# Fitting an antibody Fv to a charged site on an HMA domain-containing protein

The chemical problem at this site is a mixture of opposite charges. The target, an HMA domain-containing protein from Phycisphaerae, presents strands and loops on which glutamates sit near arginine, lysine, amides and a few hydrophobic side chains. An antibody covering this surface has to replace the water around those polar groups, and a charge that suits one of them may repel its neighbour.

Target sequence: MERGPLIQVLEEMVGSTKELDLHMTGASETVELRNVEKVEALISQHGIRVTTKQNVIYIDASHVSMAWQTRL

Starting Fv: VH: QVQLVQSGAEVKKPGASVKVSCKAFGYSFTHFRVHWVRQAPGQGLEWVGWINPYDGDTNYAQKFQGRVTMTRDTSISTAYMELSRLRSDDTAVYYCARLRPIGDRFDIWGQGTMVTVSS VL: DIQMTQSPSSVSASVGDRVTIACRASESIDDDLNWYQQRPGKAPQLLIYAASKLQSGVPSRFSGSGSGTDFTLTINSLQPEDFATYYCQQGYTGRVTFGGGTKLEIK

All the structures here are computer predictions, and each outcome is calculated from the modelled interface rather than measured. Numbering runs sequentially along each chain, without an antibody numbering scheme. Each design is made from, and compared with, the best one so far, called the incumbent.

## 1. Heavy-chain D104G

D104G is predicted to weaken binding sharply. Heavy-chain Asp104, in CDR-H3, forms a salt bridge with target Lys53 and a hydrogen bond with target Gln54. Glycine offers neither and makes the backbone more flexible. The variant cannot be placed reliably on the target, so the cause of the loss remains open.

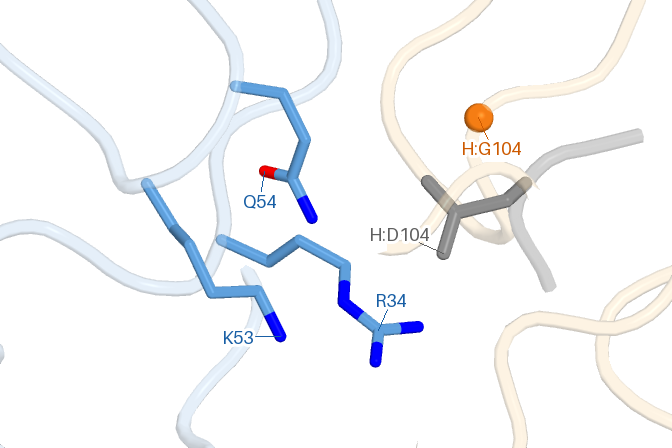
Heavy-chain D104G, with the old side chain in gray, the new residue in orange and target Arg34, Lys53 and Gln54 in blue. The close-ups each come from a single predicted structure, whose polar contacts are dashed; the discussion ignores those that don't recur across predictions.

## 2. Light-chain Y92F

Predicted binding is essentially unchanged by Y92F. This CDR-L3 residue hydrogen-bonds to target Lys53 through its backbone, and phenylalanine does the same. The tyrosine hydroxyl appears dispensable, and the starting design remains the incumbent.

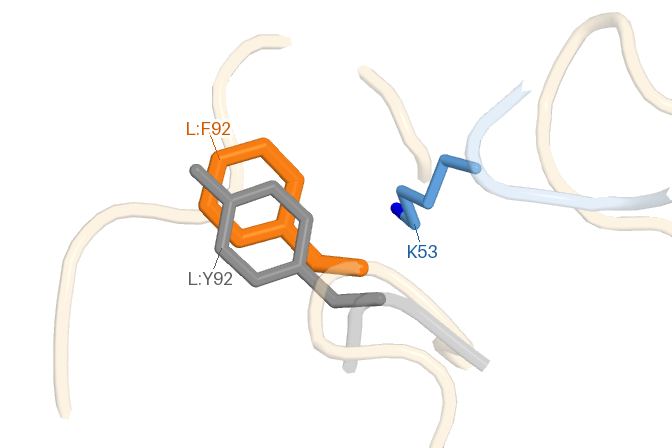
Light-chain Y92F beside target Lys53.

## 3. Heavy-chain R100L

With R100L, binding is predicted to weaken greatly. Arg100 in CDR-H3 lies against target Glu32, forms a salt bridge with it and hydrogen-bonds to the backbone of target Thr30. Leucine supplies only hydrocarbon. No dependable binding geometry emerges, plausibly because those polar groups are left without their partner.

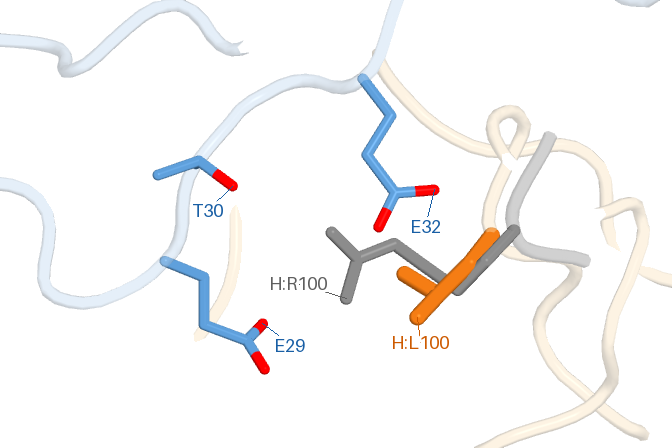
Heavy-chain R100L overlaid on the incumbent's pose, with target Glu29, Thr30 and Glu32.

## 4. Heavy-chain N52F

N52F is predicted to weaken binding severely. Asn52 in CDR-H2 makes a hydrogen bond to target Asn55, which a phenyl ring cannot reproduce. The ring may also be too bulky here, although the modelled complex is too uncertain to show a clash.

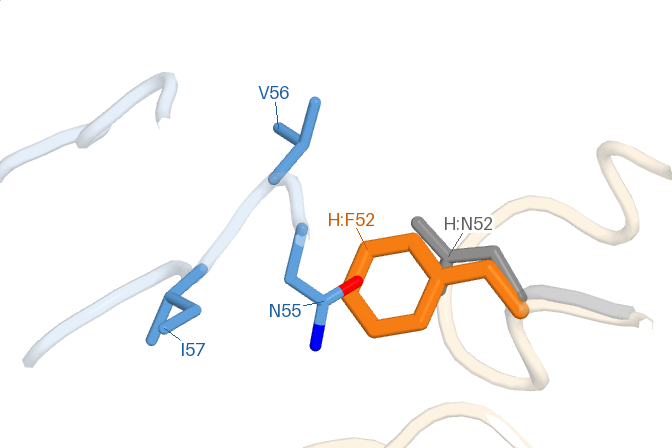
Heavy-chain N52F superimposed on the incumbent's pose, near target Asn55, Val56 and Ile57.

## 5. Heavy-chain Y54E + R100K

Together, Y54E + R100K are predicted to weaken binding. In CDR-H2, Glu54 still rests against target Tyr58, but without an aromatic face. Heavy-chain Lys100 forms salt bridges with target Glu29 and Glu32 while missing arginine's hydrogen bond to the Thr30 backbone.

Elsewhere, heavy-chain His31 gains contact with target Ile57, and heavy-chain Pro101 loses its backbone hydrogen bond to target Arg34. Either mutation, or both, could account for the decline.

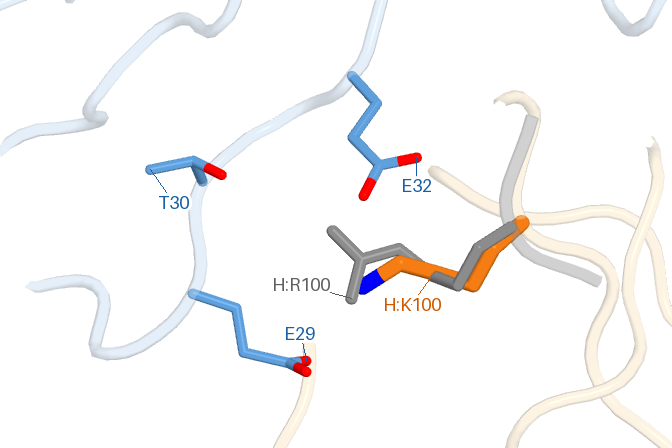
Heavy-chain R100K with target Glu29, Thr30 and Glu32.

## 6. Heavy-chain D104S

D104S leaves predicted binding about where it was and is not kept. Serine trades aspartate's links to target Lys53 and Gln54 for a hydrogen bond to target Arg34. Light-chain Lys53 gains a salt bridge with target Glu19, and light-chain Tyr92 a hydrogen bond to target Lys53, while heavy-chain Leu99 and Pro101 come away from target Gln54. The gains seem to offset the losses, so a negative charge is not required here.

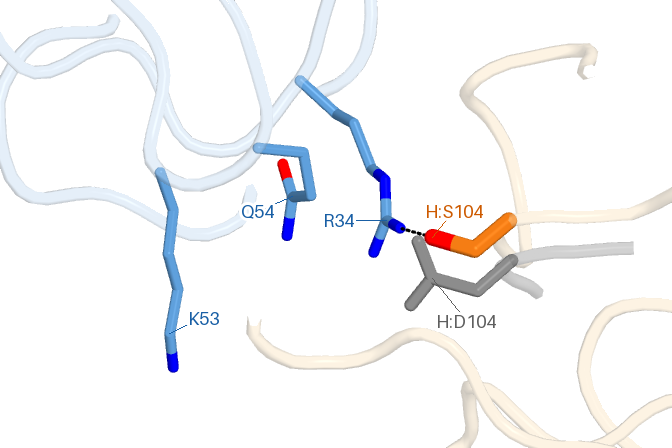
Heavy-chain D104S among target Arg34, Lys53 and Gln54.

## 7. Heavy-chain P101T + light-chain K53R

The pair P101T + K53R is predicted to strengthen binding and becomes the incumbent. Pro101 in CDR-H3 touches target Glu32, Arg34 and Gln54 but cannot donate a hydrogen bond. Threonine can, and it bonds to Glu32 through both its backbone and its hydroxyl. In CDR-L2, where lysine has no consistent partner, Arg53 forms a salt bridge with target Glu19, despite approaching the positive target Arg34 and Arg71.

The whole Fv also shifts. Heavy-chain His31 and Phe32 meet target Met24 and Glu29 respectively, and heavy-chain Arg33 replaces His31 and Asn52 in hydrogen-bonding to target Asn55. Neither mutation can be credited alone.

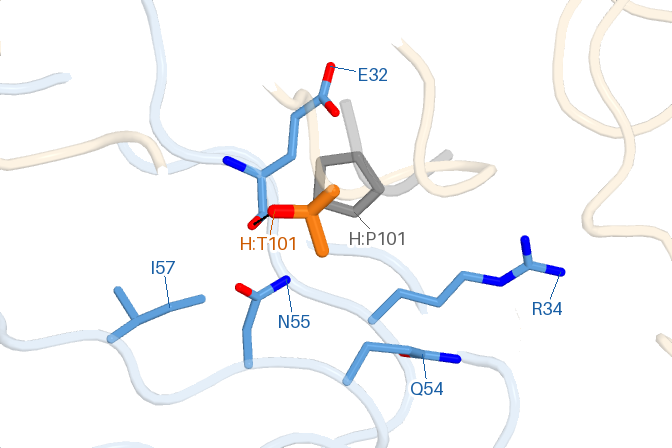
Heavy-chain P101T with target Glu32, Arg34, Gln54, Asn55 and Ile57.

## 8. Heavy-chain N52W + light-chain D32E

Binding is predicted to weaken with N52W + D32E. In the shifted pose, heavy-chain Asn52 hydrogen-bonds to the backbone of target Val56, a residue tryptophan only grazes. In CDR-L1, the longer Glu32 keeps the hydrogen bond to target Gln54, adds one to Asn35 and moves its salt bridge from target Arg34 to Lys53. The earlier N52F result casts suspicion on the ring, but the two effects are not separated.

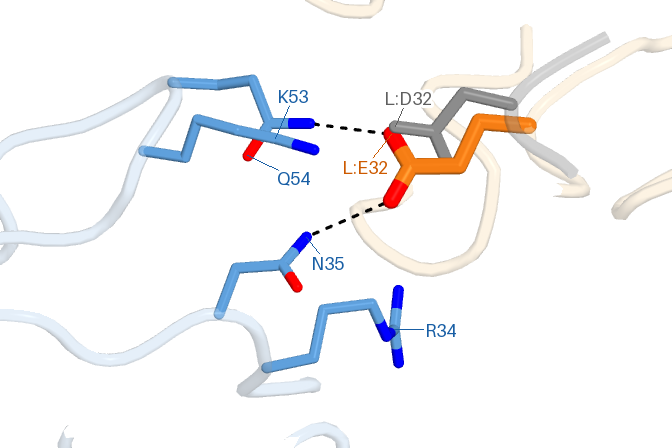
Light-chain D32E with target Arg34, Asn35, Lys53 and Gln54.

## 9. Light-chain D31Y

D31Y is predicted to weaken binding by a wide margin. Asp31 in CDR-L1 forms a salt bridge with target Arg34, whereas tyrosine hydrogen-bonds to target Glu19. Arg34 pairs with heavy-chain Asp104 instead and loses contact with heavy-chain Ile102, while light-chain Asp32 loses its bond to target Gln54. Asp31 probably helps to position Arg34 as well as balancing its charge.

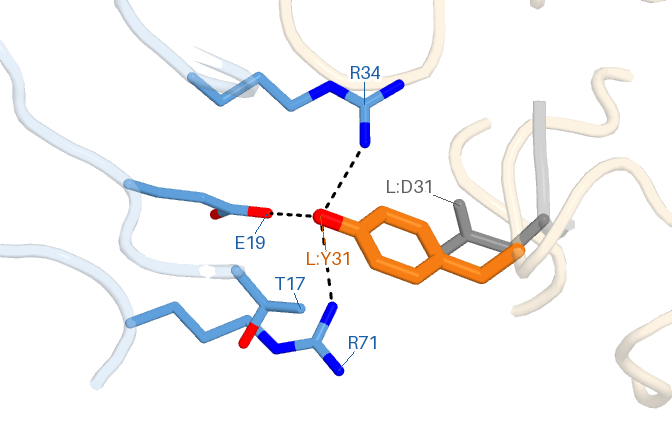
Light-chain D31Y near target Thr17, Glu19, Arg34 and Arg71.

## 10. Heavy-chain H31Y

H31Y is predicted to strengthen binding and is carried forward. Both rings at this CDR-H1 position sit against target Met24 and Val31, and heavy-chain Phe32 actually loses its contact with target Glu29. The contacts alone therefore do not explain the gain. A reasonable inference is that the larger tyrosine ring covers these hydrophobic side chains better.

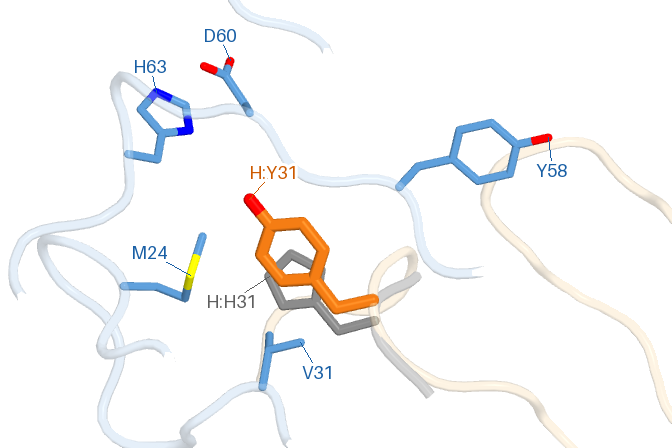
Heavy-chain H31Y with target Met24, Val31, Tyr58, Asp60 and His63.

## 11. Heavy-chain R100H

A large weakening of binding is predicted for R100H. In the incumbent, heavy-chain Arg100 bridges target Glu29 and Glu32 and hydrogen-bonds to both the backbone and side chain of target Thr30. Histidine is shorter and mostly uncharged at neutral pH, so it probably cannot sustain this network. The variant has no trustworthy placement.

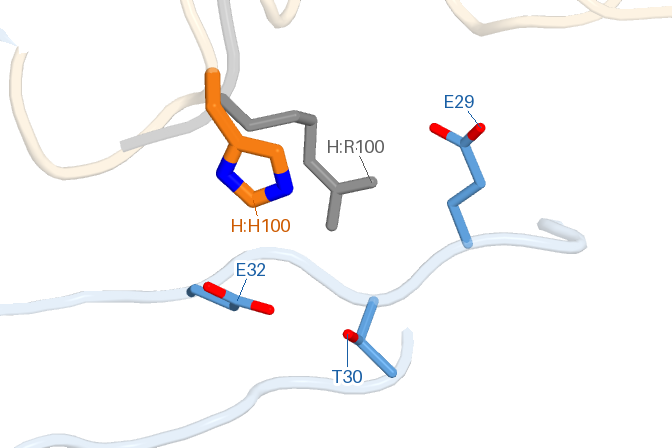
Heavy-chain R100H beside target Glu29, Thr30 and Glu32.

## 12. Heavy-chain T101I + D107S

The CDR-H3 pair T101I + D107S is predicted to weaken binding greatly. Isoleucine keeps threonine's branched shape but lacks the hydroxyl that bonds to the backbone of target Glu32. Serine removes a negative charge near target Glu29, which looks helpful, though an aspartate at the base of CDR-H3 often supports the loop's shape. With two mutations and no reliable structure, the cause cannot be assigned.

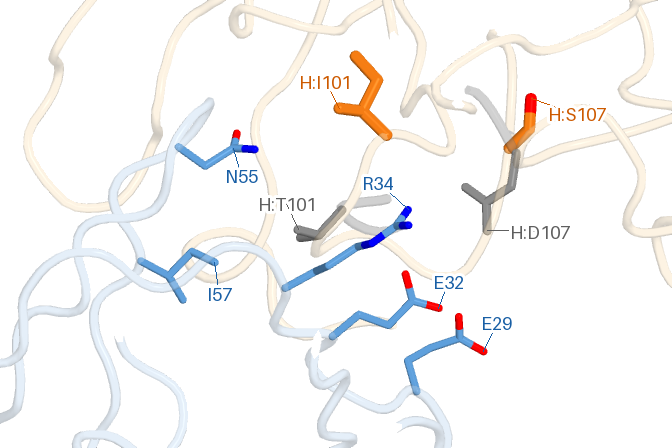
Heavy-chain T101I + D107S overlaid on the incumbent's pose, with target Glu29, Glu32, Arg34, Asn55 and Ile57.

## 13. Heavy-chain R100E

Reversing the charge with R100E is predicted to weaken binding drastically. A carboxylate in arginine's place would face target Glu29 and Glu32 and could not donate hydrogen bonds to Thr30. Repulsion and lost bonds are the likely reasons, though the model does not settle on a convincing complex.

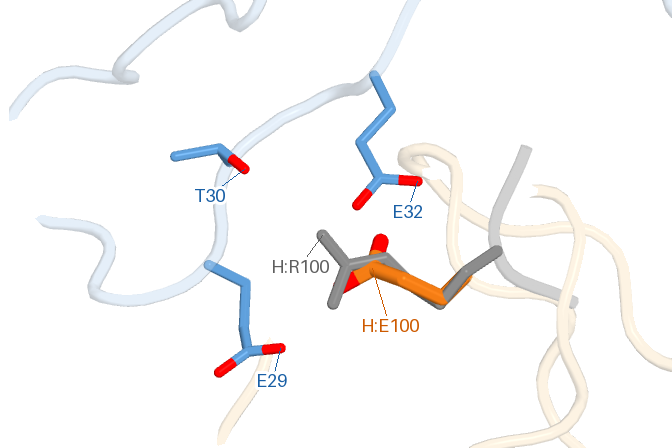
Heavy-chain R100E superimposed on the incumbent's pose, with target Glu29, Thr30 and Glu32.

## 14. Heavy-chain R33N

R33N is predicted to strengthen binding, giving a new incumbent. Arg33 in CDR-H1 hydrogen-bonds to target Asn55 and the Gln54 backbone, while the shorter asparagine hardly reaches Asn55.

The benefit may be indirect, with the smaller side chain letting its neighbours settle. Heavy-chain Thr101 gains contact with target Leu33, heavy-chain Asp104 moves its hydrogen bond from target Asn55 to Gln54, and light-chain Asp32 gains a salt bridge with target Lys53.

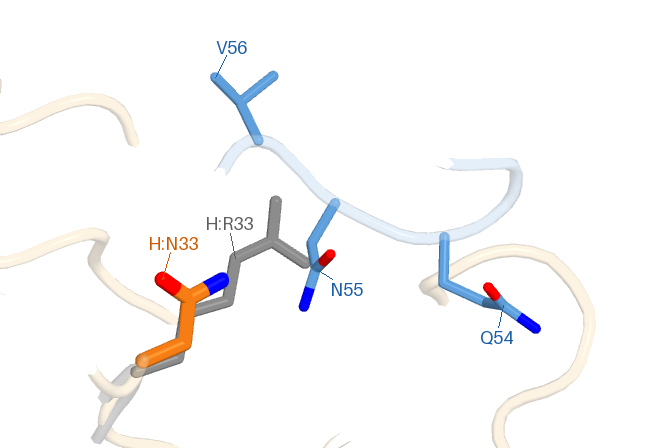
Heavy-chain R33N next to target Gln54, Asn55 and Val56.

## 15. Heavy-chain D104G

On this incumbent, D104G is predicted to strengthen binding and is kept. Heavy-chain Asp104 now touches and hydrogen-bonds to target Gln54 but has no salt bridge to target Lys53. Glycine only brushes Gln54.

Around it, heavy-chain Arg100 settles against target Glu32, and light-chain Asp30 pairs with target Lys53. Heavy-chain Thr101 gains a hydrogen bond to target Asn55 but gives up one to Glu32 and its contact with Leu33, and light-chain Asp32 releases target Arg34. The contrast with design 1 suggests that the intervening mutations and shifted pose have made room to adjust more valuable than the aspartate.

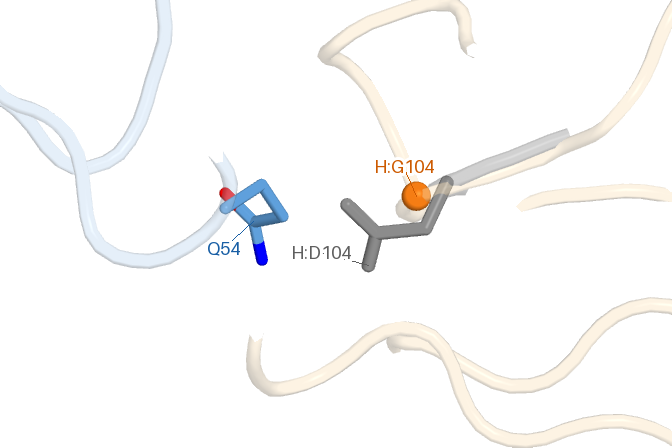
Heavy-chain D104G beside target Gln54.

## 16. Light-chain T93Y

T93Y makes no appreciable difference to predicted binding, so the incumbent stands. Thr93 in CDR-L3 skims target Lys53 and Gln54, and tyrosine extends far enough to lie against the lysine. Contact with such a flexible side chain may be worth little.

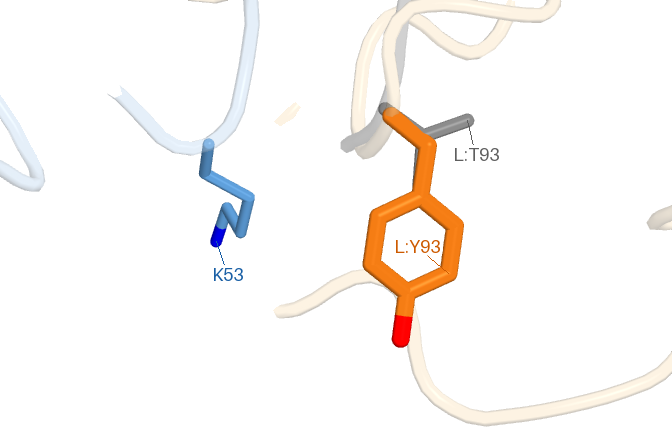
Light-chain T93Y with target Lys53.

## 17. Light-chain A50L

Predicted binding holds level with A50L, which is not adopted. Ala50 in CDR-L2 scarcely reaches target Arg34, whereas leucine packs against it. Heavy-chain Thr101 also meets target Thr52, but light-chain Asp32 loses its hydrogen bond to target Gln54, perhaps cancelling the extra packing.

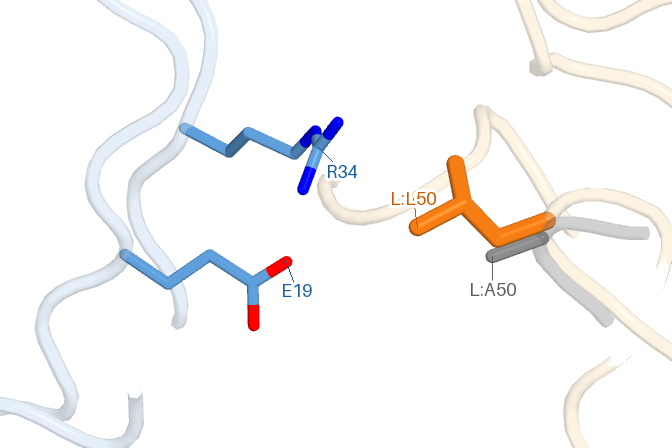
Light-chain A50L near target Glu19 and Arg34.

## 18. Heavy-chain R105Y

R105Y is predicted to leave binding much the same, and the incumbent stays. Arg105 in CDR-H3 forms a salt bridge with target Glu32, while tyrosine finds no lasting partner. Heavy-chain packing moves away from target Glu29 and Glu32 toward Leu33, Thr52 and Asn55. The bridge may be expendable because heavy-chain Arg100 already pairs with Glu32.

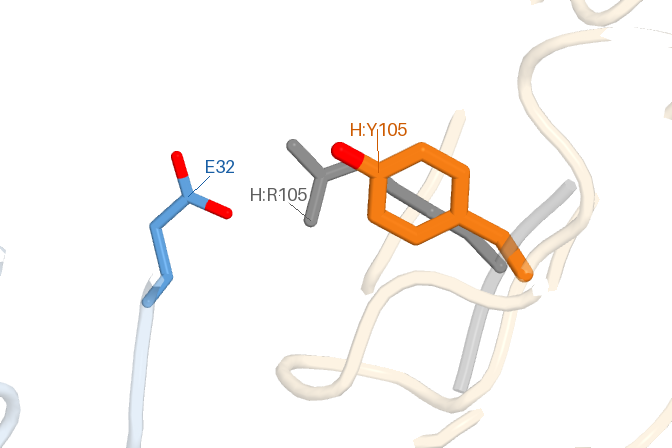
Heavy-chain R105Y beside target Glu32.

## The best design and what the target favors

Design 15 is the best overall, with binding predicted to be far stronger than at the start and a confidently modelled interface. It carries heavy-chain H31Y + R33N + P101T + D104G and light-chain K53R.

Final Fv: VH: QVQLVQSGAEVKKPGASVKVSCKAFGYSFTYFNVHWVRQAPGQGLEWVGWINPYDGDTNYAQKFQGRVTMTRDTSISTAYMELSRLRSDDTAVYYCARLRTIGGRFDIWGQGTMVTVSS VL: DIQMTQSPSSVSASVGDRVTIACRASESIDDDLNWYQQRPGKAPQLLIYAASRLQSGVPSRFSGSGSGTDFTLTINSLQPEDFATYYCQQGYTGRVTFGGGTKLEIK

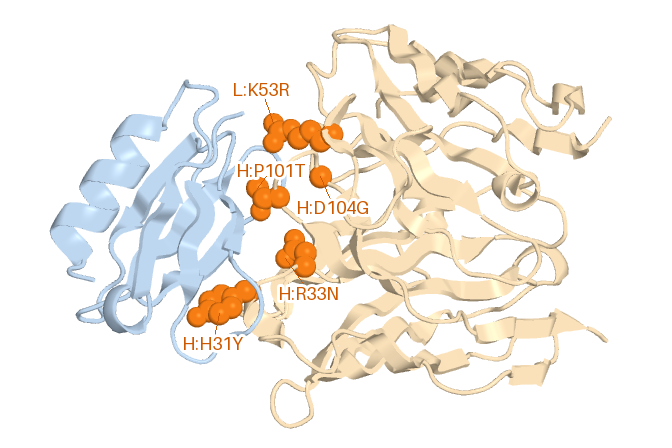
The final complex, with the target in pale blue, the binder in pale orange and side chains that differ from the start as orange spheres.

The predictions most clearly favor arginine at heavy-chain 100, where a long, positive hydrogen-bond donor serves target Glu29, Thr30 and Glu32 together. Beside it, heavy-chain Thr101 and Ile102 hydrogen-bond to and pack against Glu32, although threonine's benefit is seen only alongside light-chain Arg53, which pairs with target Glu19.

For the target's positive residues, the models favor an acidic CDR-L1, especially Asp31 facing target Arg34. Aromatic rings suit the hydrophobic surface, with heavy-chain Tyr31 on target Met24 and Val31 and, on less direct evidence, heavy-chain Tyr54 on target Tyr58. Near target Gln54 through Val56, compact residues are preferred: asparagine at heavy-chain 33 and 52, and glycine at 104 once the other mutations are present.

The predictions argue against replacing heavy-chain Arg100 or putting rings at heavy-chain 52 or light-chain 31, and extra bulk at light-chain 50 or 93 earns little. They also warn against assuming that a mutation's effect carries over to a different pose, since D104G is predicted to weaken binding in one background and strengthen it in another.